Side-chain edits to an antibody Fv modelled against a cytochrome c biogenesis protein

The site on this target, a cytochrome c biogenesis protein from the FCB group of bacteria, posed a problem of mixed chemistry. Aromatic and aliphatic side chains on its strands lay beside a loop carrying both acidic and basic residues. A binder therefore had to cover nonpolar surface while providing partners for the polar groups it shielded from water. Every structure and every effect on binding described here was computed by a predictive model, and none was measured.

Target sequence: MVFGAISFMQNNIAYVSAKAAEQTTRTVQVKGSWVKDMKTFYDPNTNTFHFYMMDDQKTILPVVLAGAKPNNFEIANDVVAKGRYEDGAFQASEVLTKCPSKYQSKTGPQASTQQASSSYN

Starting antibody Fv: VH: QVQLVQSGAEVKKPGSSVKVSCKASGGSFSYSRIHWVRQAPGQGLEWMGIILLTYDKAYYNQRFKGRVTITADESTSTAYMELSSLRSEDTAVYYCARNPGTPETDIGMTVWGQGTLVTVSS VL: DIVMTQTPLSLSVTPGQPASISCRSSQSVLFSKTLSLLHWYLQKPGQSPQLLIYEASNRFSGVPDRFSGSGSGTDFTLKISRVEAEDVGVYYCMQSFQLPYTFGQGTKLEIK

Co-folded model of the target and the binder:
Amino acid sequence: MVFGAISFMQNNIAYVSAKAAEQTTRTVQVKGSWVKDMKTFYDPNTNTFHFYMMDDQKTILPVVLAGAKPNNFEIANDVVAKGRYEDGAFQASEVLTKCPSKYQSKTGPQASTQQASSSYN
Amino acid sequence: QVQLVQSGAEVKKPGSSVKVSCKASGGSFSYSRIHWVRQAPGQGLEWMGIILLTYDKAYYNQRFKGRVTITADESTSTAYMELSSLRSEDTAVYYCARNPGTPETDIGMTVWGQGTLVTVSS
Amino acid sequence: DIVMTQTPLSLSVTPGQPASISCRSSQSVLFSKTLSLLHWYLQKPGQSPQLLIYEASNRFSGVPDRFSGSGSGTDFTLKISRVEAEDVGVYYCMQSFQLPYTFGQGTKLEIK
């Protein structure tokens, strides 16, 4: 549980640990990285992308993202999932990626969901 | 073709440690997830932990409370499981297992070692 | 931790007759709407475990078609349409949805 980090109004959605996300029904953000060695799956029947992420406390969280795999997902350094925990997984409406700067000109603009990717100089 | 060969049986005293090796041959070691599973005499299978080789990171079943350390040596294609502070209830056959496939094709433990009997007695 | 519960724990079957083993998880192991991370292993006497069924219903390479798996979410079934002598052993379900991974208690299949 992240004490005092929860925002009650729009645009101030709290960052919480993966364990804290499992304990709340509110929309939160979880920061971490994609666990590349664990299963991924795109389900065409529900148009959802399924993967695992790991937070800074080394907790692994299953994530369900509405939509297809983000274009920069495999080269991203960081992942921020925005959503809420439900039915044994973090149901993300949005996943933001931050990529190494040396890859940004090669990958081009993202055409999928909103992304936390930023262009540093 | 893909095989896992484990080290031989060991007899240990309570309070000591044991380190079991698991050597992979055939297939690529670097894409593997290596699991350790044990089976006490007459008992079921118990998952002990996993090493994710891409991250060089291990995750453990908390029932072992930090007594288990899982490591790997990529240059020799060998994984290790060390169990410390041994008790009589740690008497079991210890298995390593892997899936040599990619995360998209990961279906679990498709290759198993032959098992290593560890006997803990006074 | 996700607890996997198998029933029955022991099963004695006449050769040629069907067998059915149930596995229930304490919480959903559904990875997607069409994909449960639930697997079945067989341990024959004196052998290491071997993968039988993966992701609830897919037979692993070399597994006879008399074996089938079904179920989704929390309730799963392994069926053997006609039991043969070589099917003797202990059957385990196992979930790989959430760490720590967990096995059921096992179901011992015997020929009577």

Residues were numbered sequentially along each chain, not by an antibody convention. In the starting model, heavy-chain CDR-H2 met the target from Trp34 to Asp37, and CDR-H3 hydrogen-bonded to target Lys39 and Thr40. Light-chain CDR-L1 lay across target Phe41, Asp43, His50 and Tyr52, while light-chain Glu55 formed a salt bridge with target Lys39. Each candidate was made from the best design so far and compared with it.

The light-chain edit F31Y, in CDR-L1, ranked worse than the starting design. Phe31 had rested against target Lys39, Thr40, Phe41, His50 and Tyr52, with its backbone hydrogen-bonded to His50. The tyrosine candidate could not be placed reliably on the target, so its contacts were unknown. The added hydroxyl may have lacked room or a polar partner in these close surroundings.

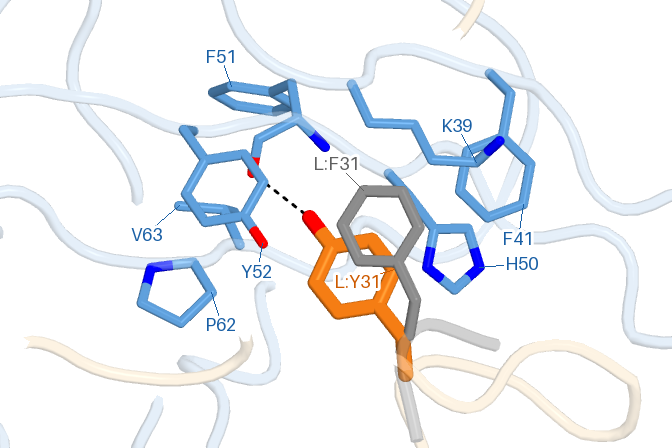
Light-chain F31Y is shown with the old side chain in gray, the new one in orange, and target residues including Phe41, His50 and Tyr52 in blue. These views use one predicted model apiece and draw its polar contacts as dashes; the description keeps to bonds found in a majority of the models.

At the next position, light-chain S32Q was computed to be unfavorable. Ser32 had touched target Phe41 and His50 and formed a hydrogen bond with target Asp43. No dependable pose emerged with glutamine. Although its amide can also form hydrogen bonds, the longer side chain was probably hard to accommodate so near the target's strands.

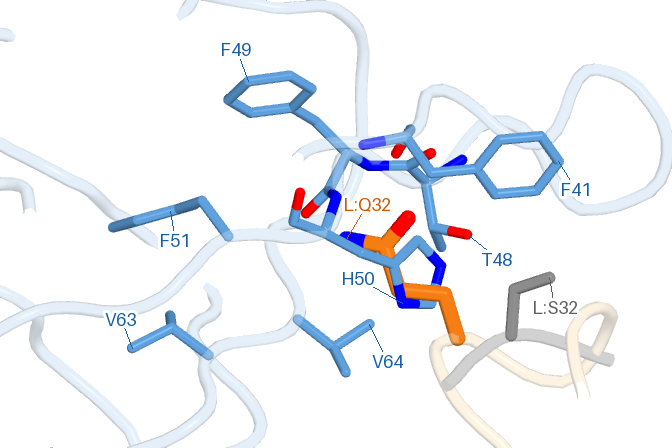
Light-chain S32Q is overlaid on the earlier design's pose, near target Phe41, His50 and Val64.

The candidate with light-chain F31H was expected to be a weaker binder. Its position on the target was uncertain, leaving no new contacts to compare. Histidine retains a flat ring but is smaller and more polar than phenylalanine, which plausibly made it a poorer partner for target Phe41, His50 and Tyr52.

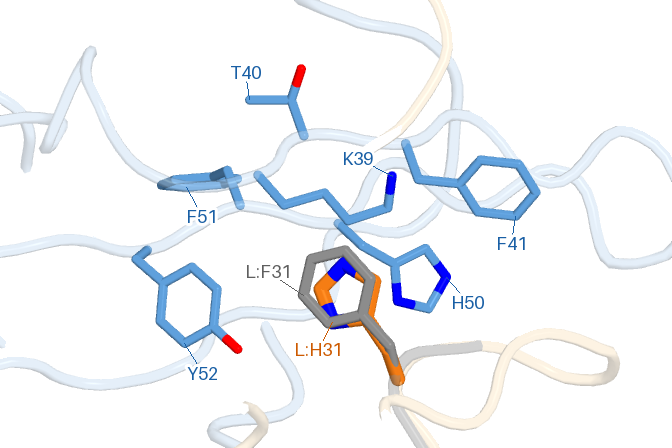
Light-chain F31H is superimposed on the earlier pose, among target Lys39, Phe41, His50 and Tyr52.

Heavy-chain Y59L, in CDR-H2, was predicted to be tolerated, ranking about level with the starting design, and was not carried forward. Leucine lay against target Ile60 just as tyrosine had, although the hydrogen bond from light-chain Thr34 to target Asp43 was lost. The contact with Ile60 appeared to be served as well by an aliphatic side chain as by a ring.

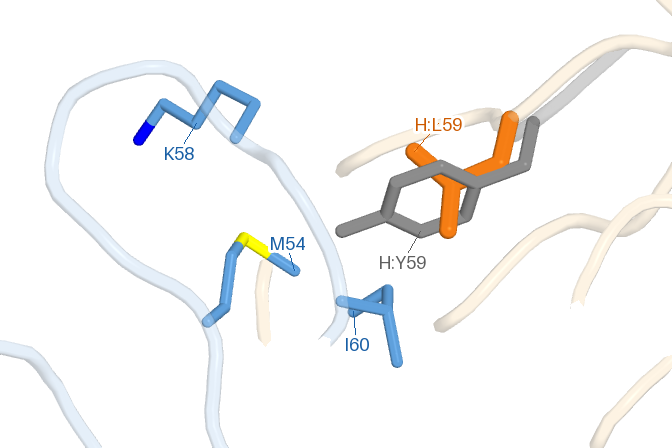
Heavy-chain Y59L is shown beside target Met54, Lys58 and Ile60.

With light-chain F31Q, the modelled interface deteriorated. The packing of Phe31 against target Phe41, His50 and Tyr52 gave way to a complex with no well-defined arrangement. A flexible, polar amide was presumably a poor substitute for a broad nonpolar face among these rings.

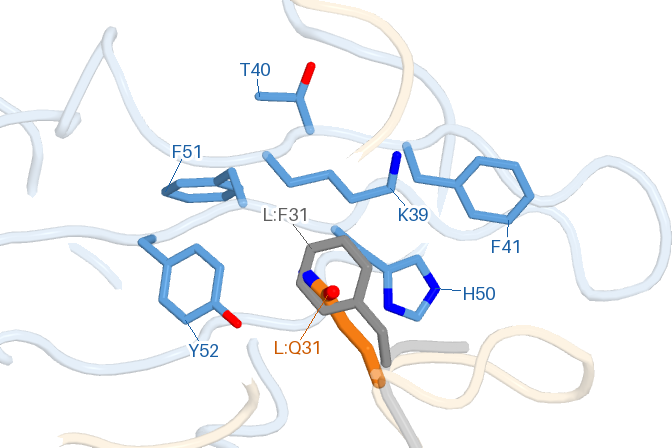
Light-chain F31Q is laid onto the earlier pose, with target Lys39, Phe41, His50 and Tyr52.

Heavy-chain R33E, in CDR-H1, was predicted to be damaging, and the starting design remained the best design so far. Arg33 had lain against target Asp37, whereas the glutamate candidate gave no trustworthy pose. Reversing the charge would have brought one carboxylate close to another, making repulsion a likely cause.

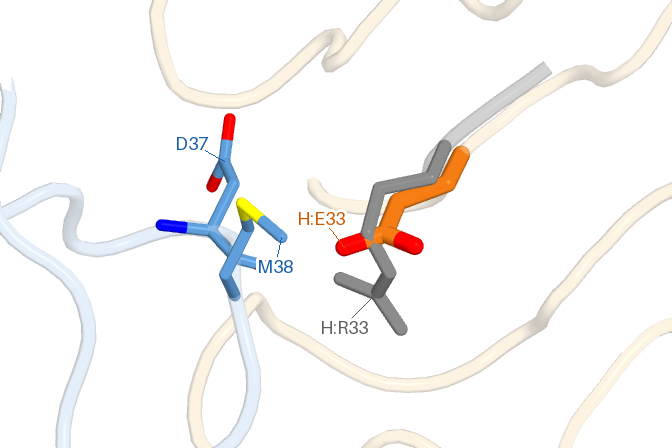
Heavy-chain R33E is overlaid on the earlier pose, next to target Asp37 and Met38.

Light-chain S32G ranked better and became the best design so far. Glycine gave up the serine's hydrogen bond to target Asp43 and only grazed target His50 and Val64. Elsewhere, light-chain Phe31 gained contact with target Phe51, and heavy-chain Leu52 and Tyr55 reached target Met38 and Met54, respectively. Light-chain Phe31 and Leu37 both lost contact with target Lys39. Removing the side chain, or freeing the backbone, may have let both chains settle against nonpolar surface that was worth more than the lost bond.

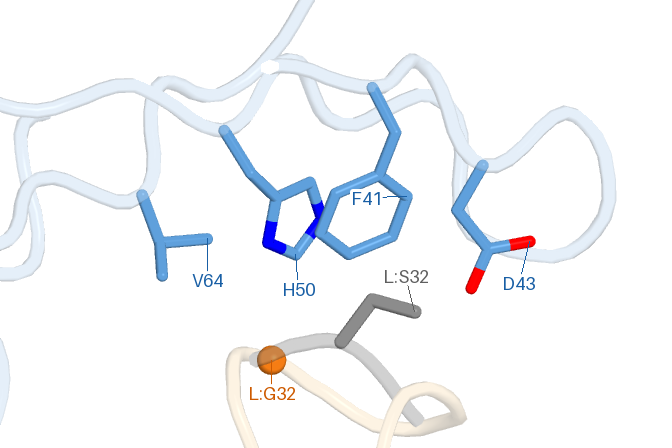
Light-chain S32G is shown with target Phe41, Asp43, His50 and Val64.

On this new background, light-chain G32D was computed to be strongly unfavorable. Glycine had made only glancing contacts, and with aspartate the complex could no longer be modelled with confidence. The edit restored bulk and introduced a negative charge near target Asp43. Taken with the glutamine and serine results, this suggested a cramped position where an acid carried an extra penalty.

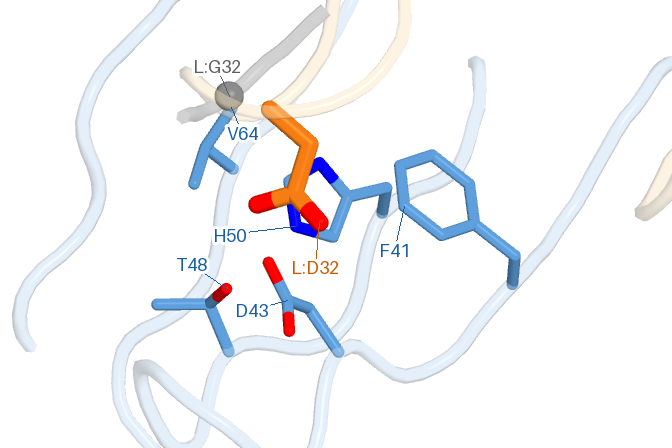
Light-chain G32D is superimposed on the earlier pose, near target Phe41, Asp43 and His50.

Heavy-chain R33F ranked about the same as the best design so far and was not retained. Arg33 had by then formed a hydrogen bond to the backbone of target Asp37. Phenylalanine lost that bond but packed against both Asp37 and Met38. Contacts appeared between heavy-chain Pro103 and target Lys36 and between light-chain Leu35 and target Lys39. In exchange, heavy-chain Leu52 left Met38, and hydrogen bonds from heavy-chain Leu53 to Asp37 and from light-chain Gln98 to target Gly88 disappeared. Gains and losses seemed to cancel, implying that a positive charge was not essential here.

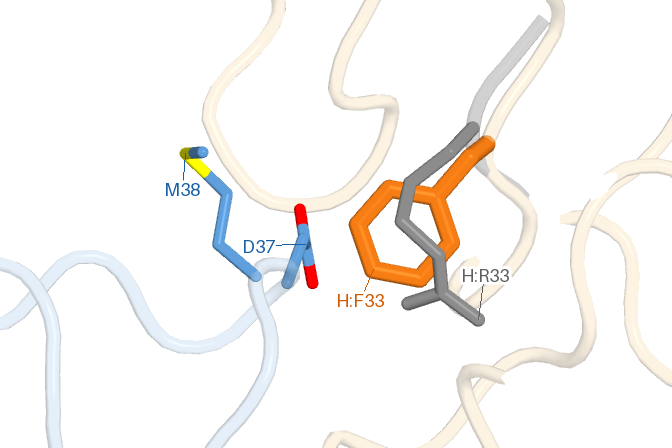
Heavy-chain R33F is shown beside target Asp37 and Met38.

The modelled interface deteriorated sharply with light-chain L35I, in CDR-L1. Leu35 had leaned on target Phe41, and no reliable placement was found for the isoleucine candidate. The two residues are isomers of similar hydrophobicity, so shape was the probable cause. Isoleucine branches next to the backbone, which could have altered the loop or spoiled its fit against the ring.

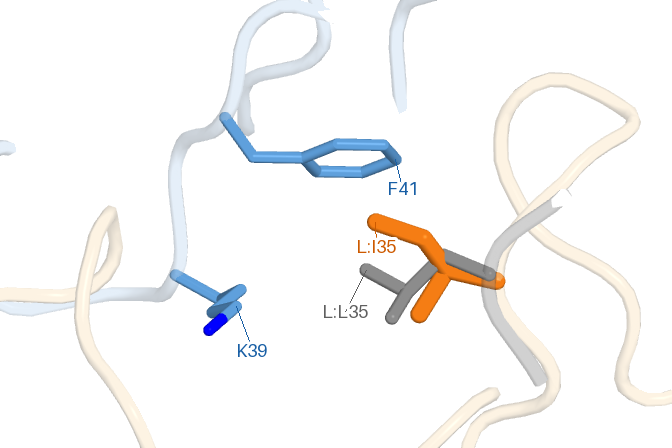
Light-chain L35I is laid onto the earlier pose, with target Lys39 and Phe41.

Light-chain F31L was expected to give a much weaker binder. In the best design so far, Phe31 was surrounded by target Phe41, His50, Phe51, Tyr52, Pro62, Val63, Val64 and Ala89, and its backbone still bonded to His50. Leucine left the binding geometry unresolved. Nonpolar character alone thus seemed insufficient, and the substitutions at this position together pointed to a pocket suited to a flat, fully nonpolar ring.

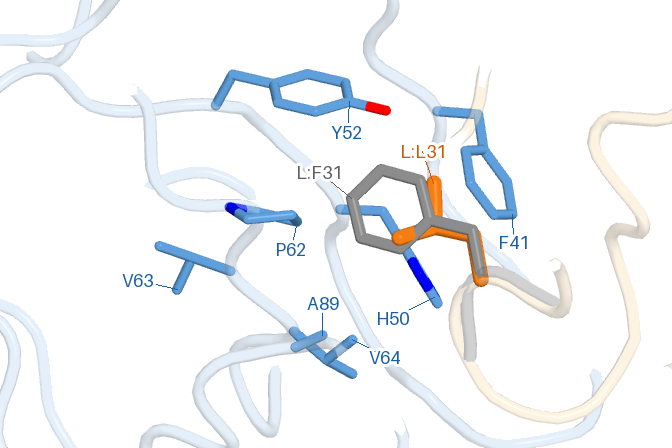
Light-chain F31L is overlaid on the earlier pose, among target Phe41, His50, Tyr52, Pro62 and Val64.

Light-chain L30I, also in CDR-L1, ranked far worse. Leu30 had scarcely reached target Asp87, and the new candidate had no dependable pose, so direct contacts did not explain the result. An indirect effect on the loop that positioned light-chain Phe31 was possible.

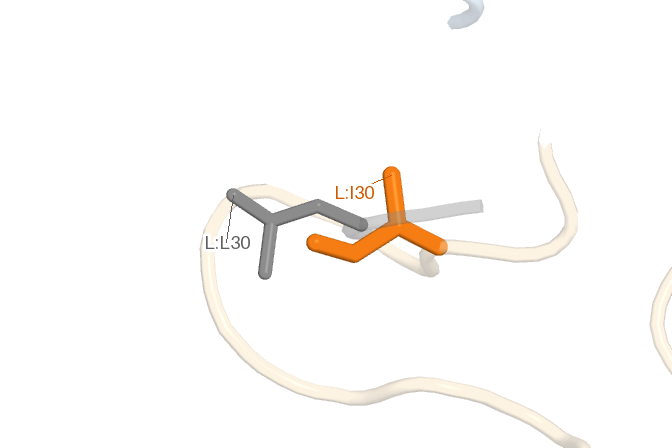
Light-chain L30I is shown with no target residue close enough to be drawn.

Heavy-chain T54S, in CDR-H2, was predicted to be advantageous and was carried forward. Serine kept both the backbone and side-chain hydrogen bonds to target Asp37 but dropped the threonine's contact with target Lys36. Heavy-chain Pro103 now met Lys36, light-chain Leu35 met target Lys39, and light-chain Gln98 lost its bond to the backbone of target Gly88. The hydroxyl appeared to be the useful part of the side chain, and removing the methyl group may have eased the fit of the target loop.

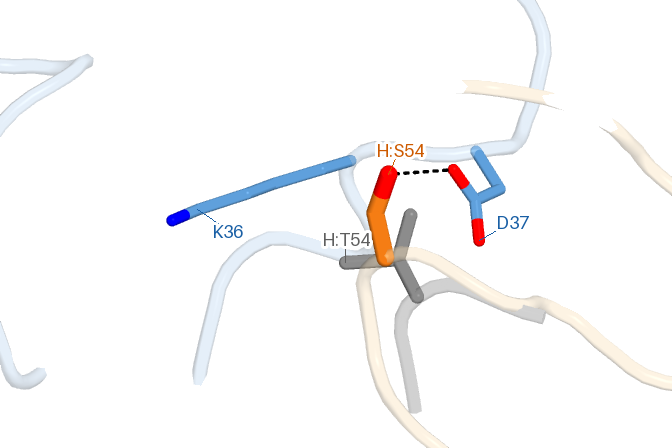
Heavy-chain T54S is shown next to target Lys36 and Asp37.

The neighboring heavy-chain edit L53I was computed to be highly unfavorable and was set aside. The backbone of Leu53 had hydrogen-bonded to target Asp37, whereas isoleucine hardly touched that residue. Heavy-chain Pro103 gained contact with Asp37, and heavy-chain Glu104 was no longer close to the like-charged target Glu74, but these changes did not compensate. Branching near the main chain may have distorted the stretch of CDR-H2 that held the aspartate.

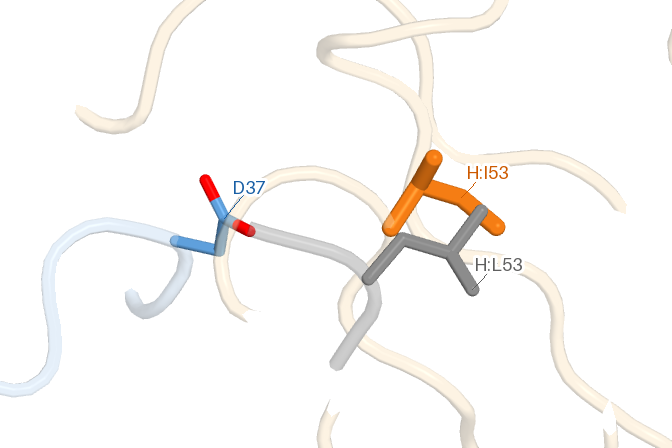
Heavy-chain L53I is shown with target Asp37.

With heavy-chain K57E, in CDR-H2, the modelled interface improved, and this candidate became the best design so far. Lys57 had placed a positive charge close to target Lys58. Glutamate instead packed against that lysine and formed a salt bridge with it. Heavy-chain Pro103 gained contact with target Asp37 while losing its packing and backbone hydrogen bond with target Thr40. The replacement of repulsion by attraction was the most likely source of the gain.

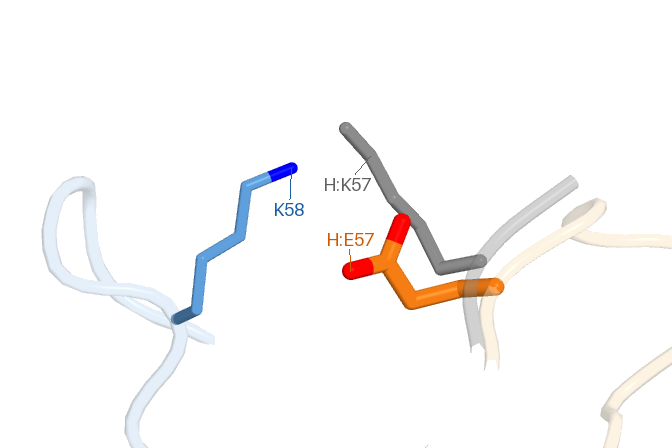
Heavy-chain K57E is shown beside target Lys58.

Heavy-chain R33S was computed to be favorable and was kept. Arginine had packed against target Asp37 and bonded to its backbone, while serine only brushed it. Heavy-chain Pro103 left Asp37, met target Trp34, and recovered both its packing and its backbone-to-backbone hydrogen bond with target Thr40. The benefit therefore seemed indirect, with a small residue perhaps giving CDR-H3 room to settle. That reading was consistent with the neutral result for bulky phenylalanine and the penalty for glutamate near an acid.

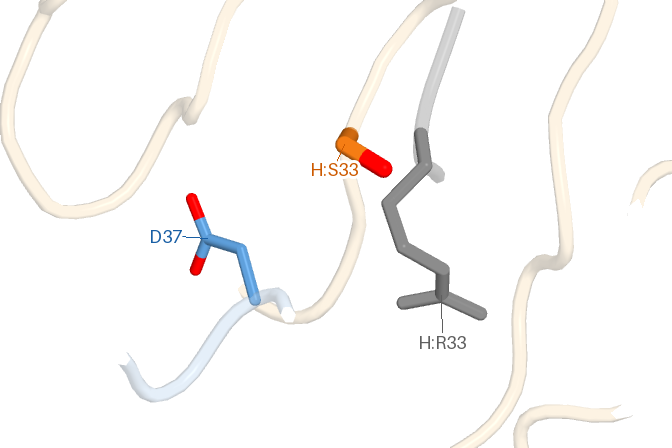
Heavy-chain R33S is shown near target Asp37.

The best design overall combined light-chain S32G with heavy-chain R33S+T54S+K57E. It ranked far better than the starting design, and its interface was predicted with confidence.

Final antibody Fv: VH: QVQLVQSGAEVKKPGSSVKVSCKASGGSFSYSSIHWVRQAPGQGLEWMGIILLSYDEAYYNQRFKGRVTITADESTSTAYMELSSLRSEDTAVYYCARNPGTPETDIGMTVWGQGTLVTVSS VL: DIVMTQTPLSLSVTPGQPASISCRSSQSVLFGKTLSLLHWYLQKPGQSPQLLIYEASNRFSGVPDRFSGSGSGTDFTLKISRVEAEDVGVYYCMQSFQLPYTFGQGTKLEIK

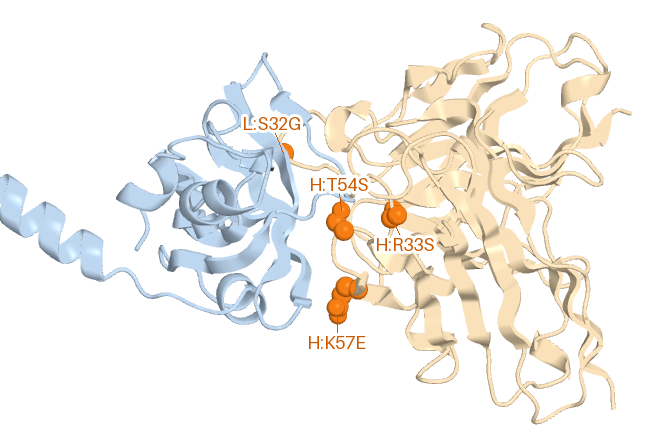
The whole final complex is shown with the target in pale blue, the binder in pale orange, and the side chains that differ from the start as orange spheres.

On the target's strands, the predictions favored phenylalanine at light-chain position 31, seated among target His50, Phe51, Tyr52, Pro62, Val63, Val64 and Ala89. They also favored glycine at light-chain position 32 and leucine at position 35, the latter against target Lys39 and Phe41. Light-chain Thr34, Glu55 and Phe97 added polar bonds to target Asp43, Lys39 and Tyr52, respectively, although these positions were never varied.

Around target Asp37, the predictions favored hydrogen bonds from heavy-chain Leu53 and Ser54, with a small, neutral residue at heavy-chain position 33. The unedited CDR-H3 engaged target Lys39 and Thr40 alongside them. Glutamate was preferred to lysine at heavy-chain position 57, opposite target Lys58, although the final model retained that contact without the salt bridge. Heavy-chain position 59 accepted either tyrosine or leucine against target Ile60. The changes disfavored by the predictions were polar or aliphatic replacements for light-chain Phe31, added bulk at light-chain position 32, acids near target Asp37 or Asp43, and isoleucine in place of leucine at light-chain positions 30 and 35 or heavy-chain position 53.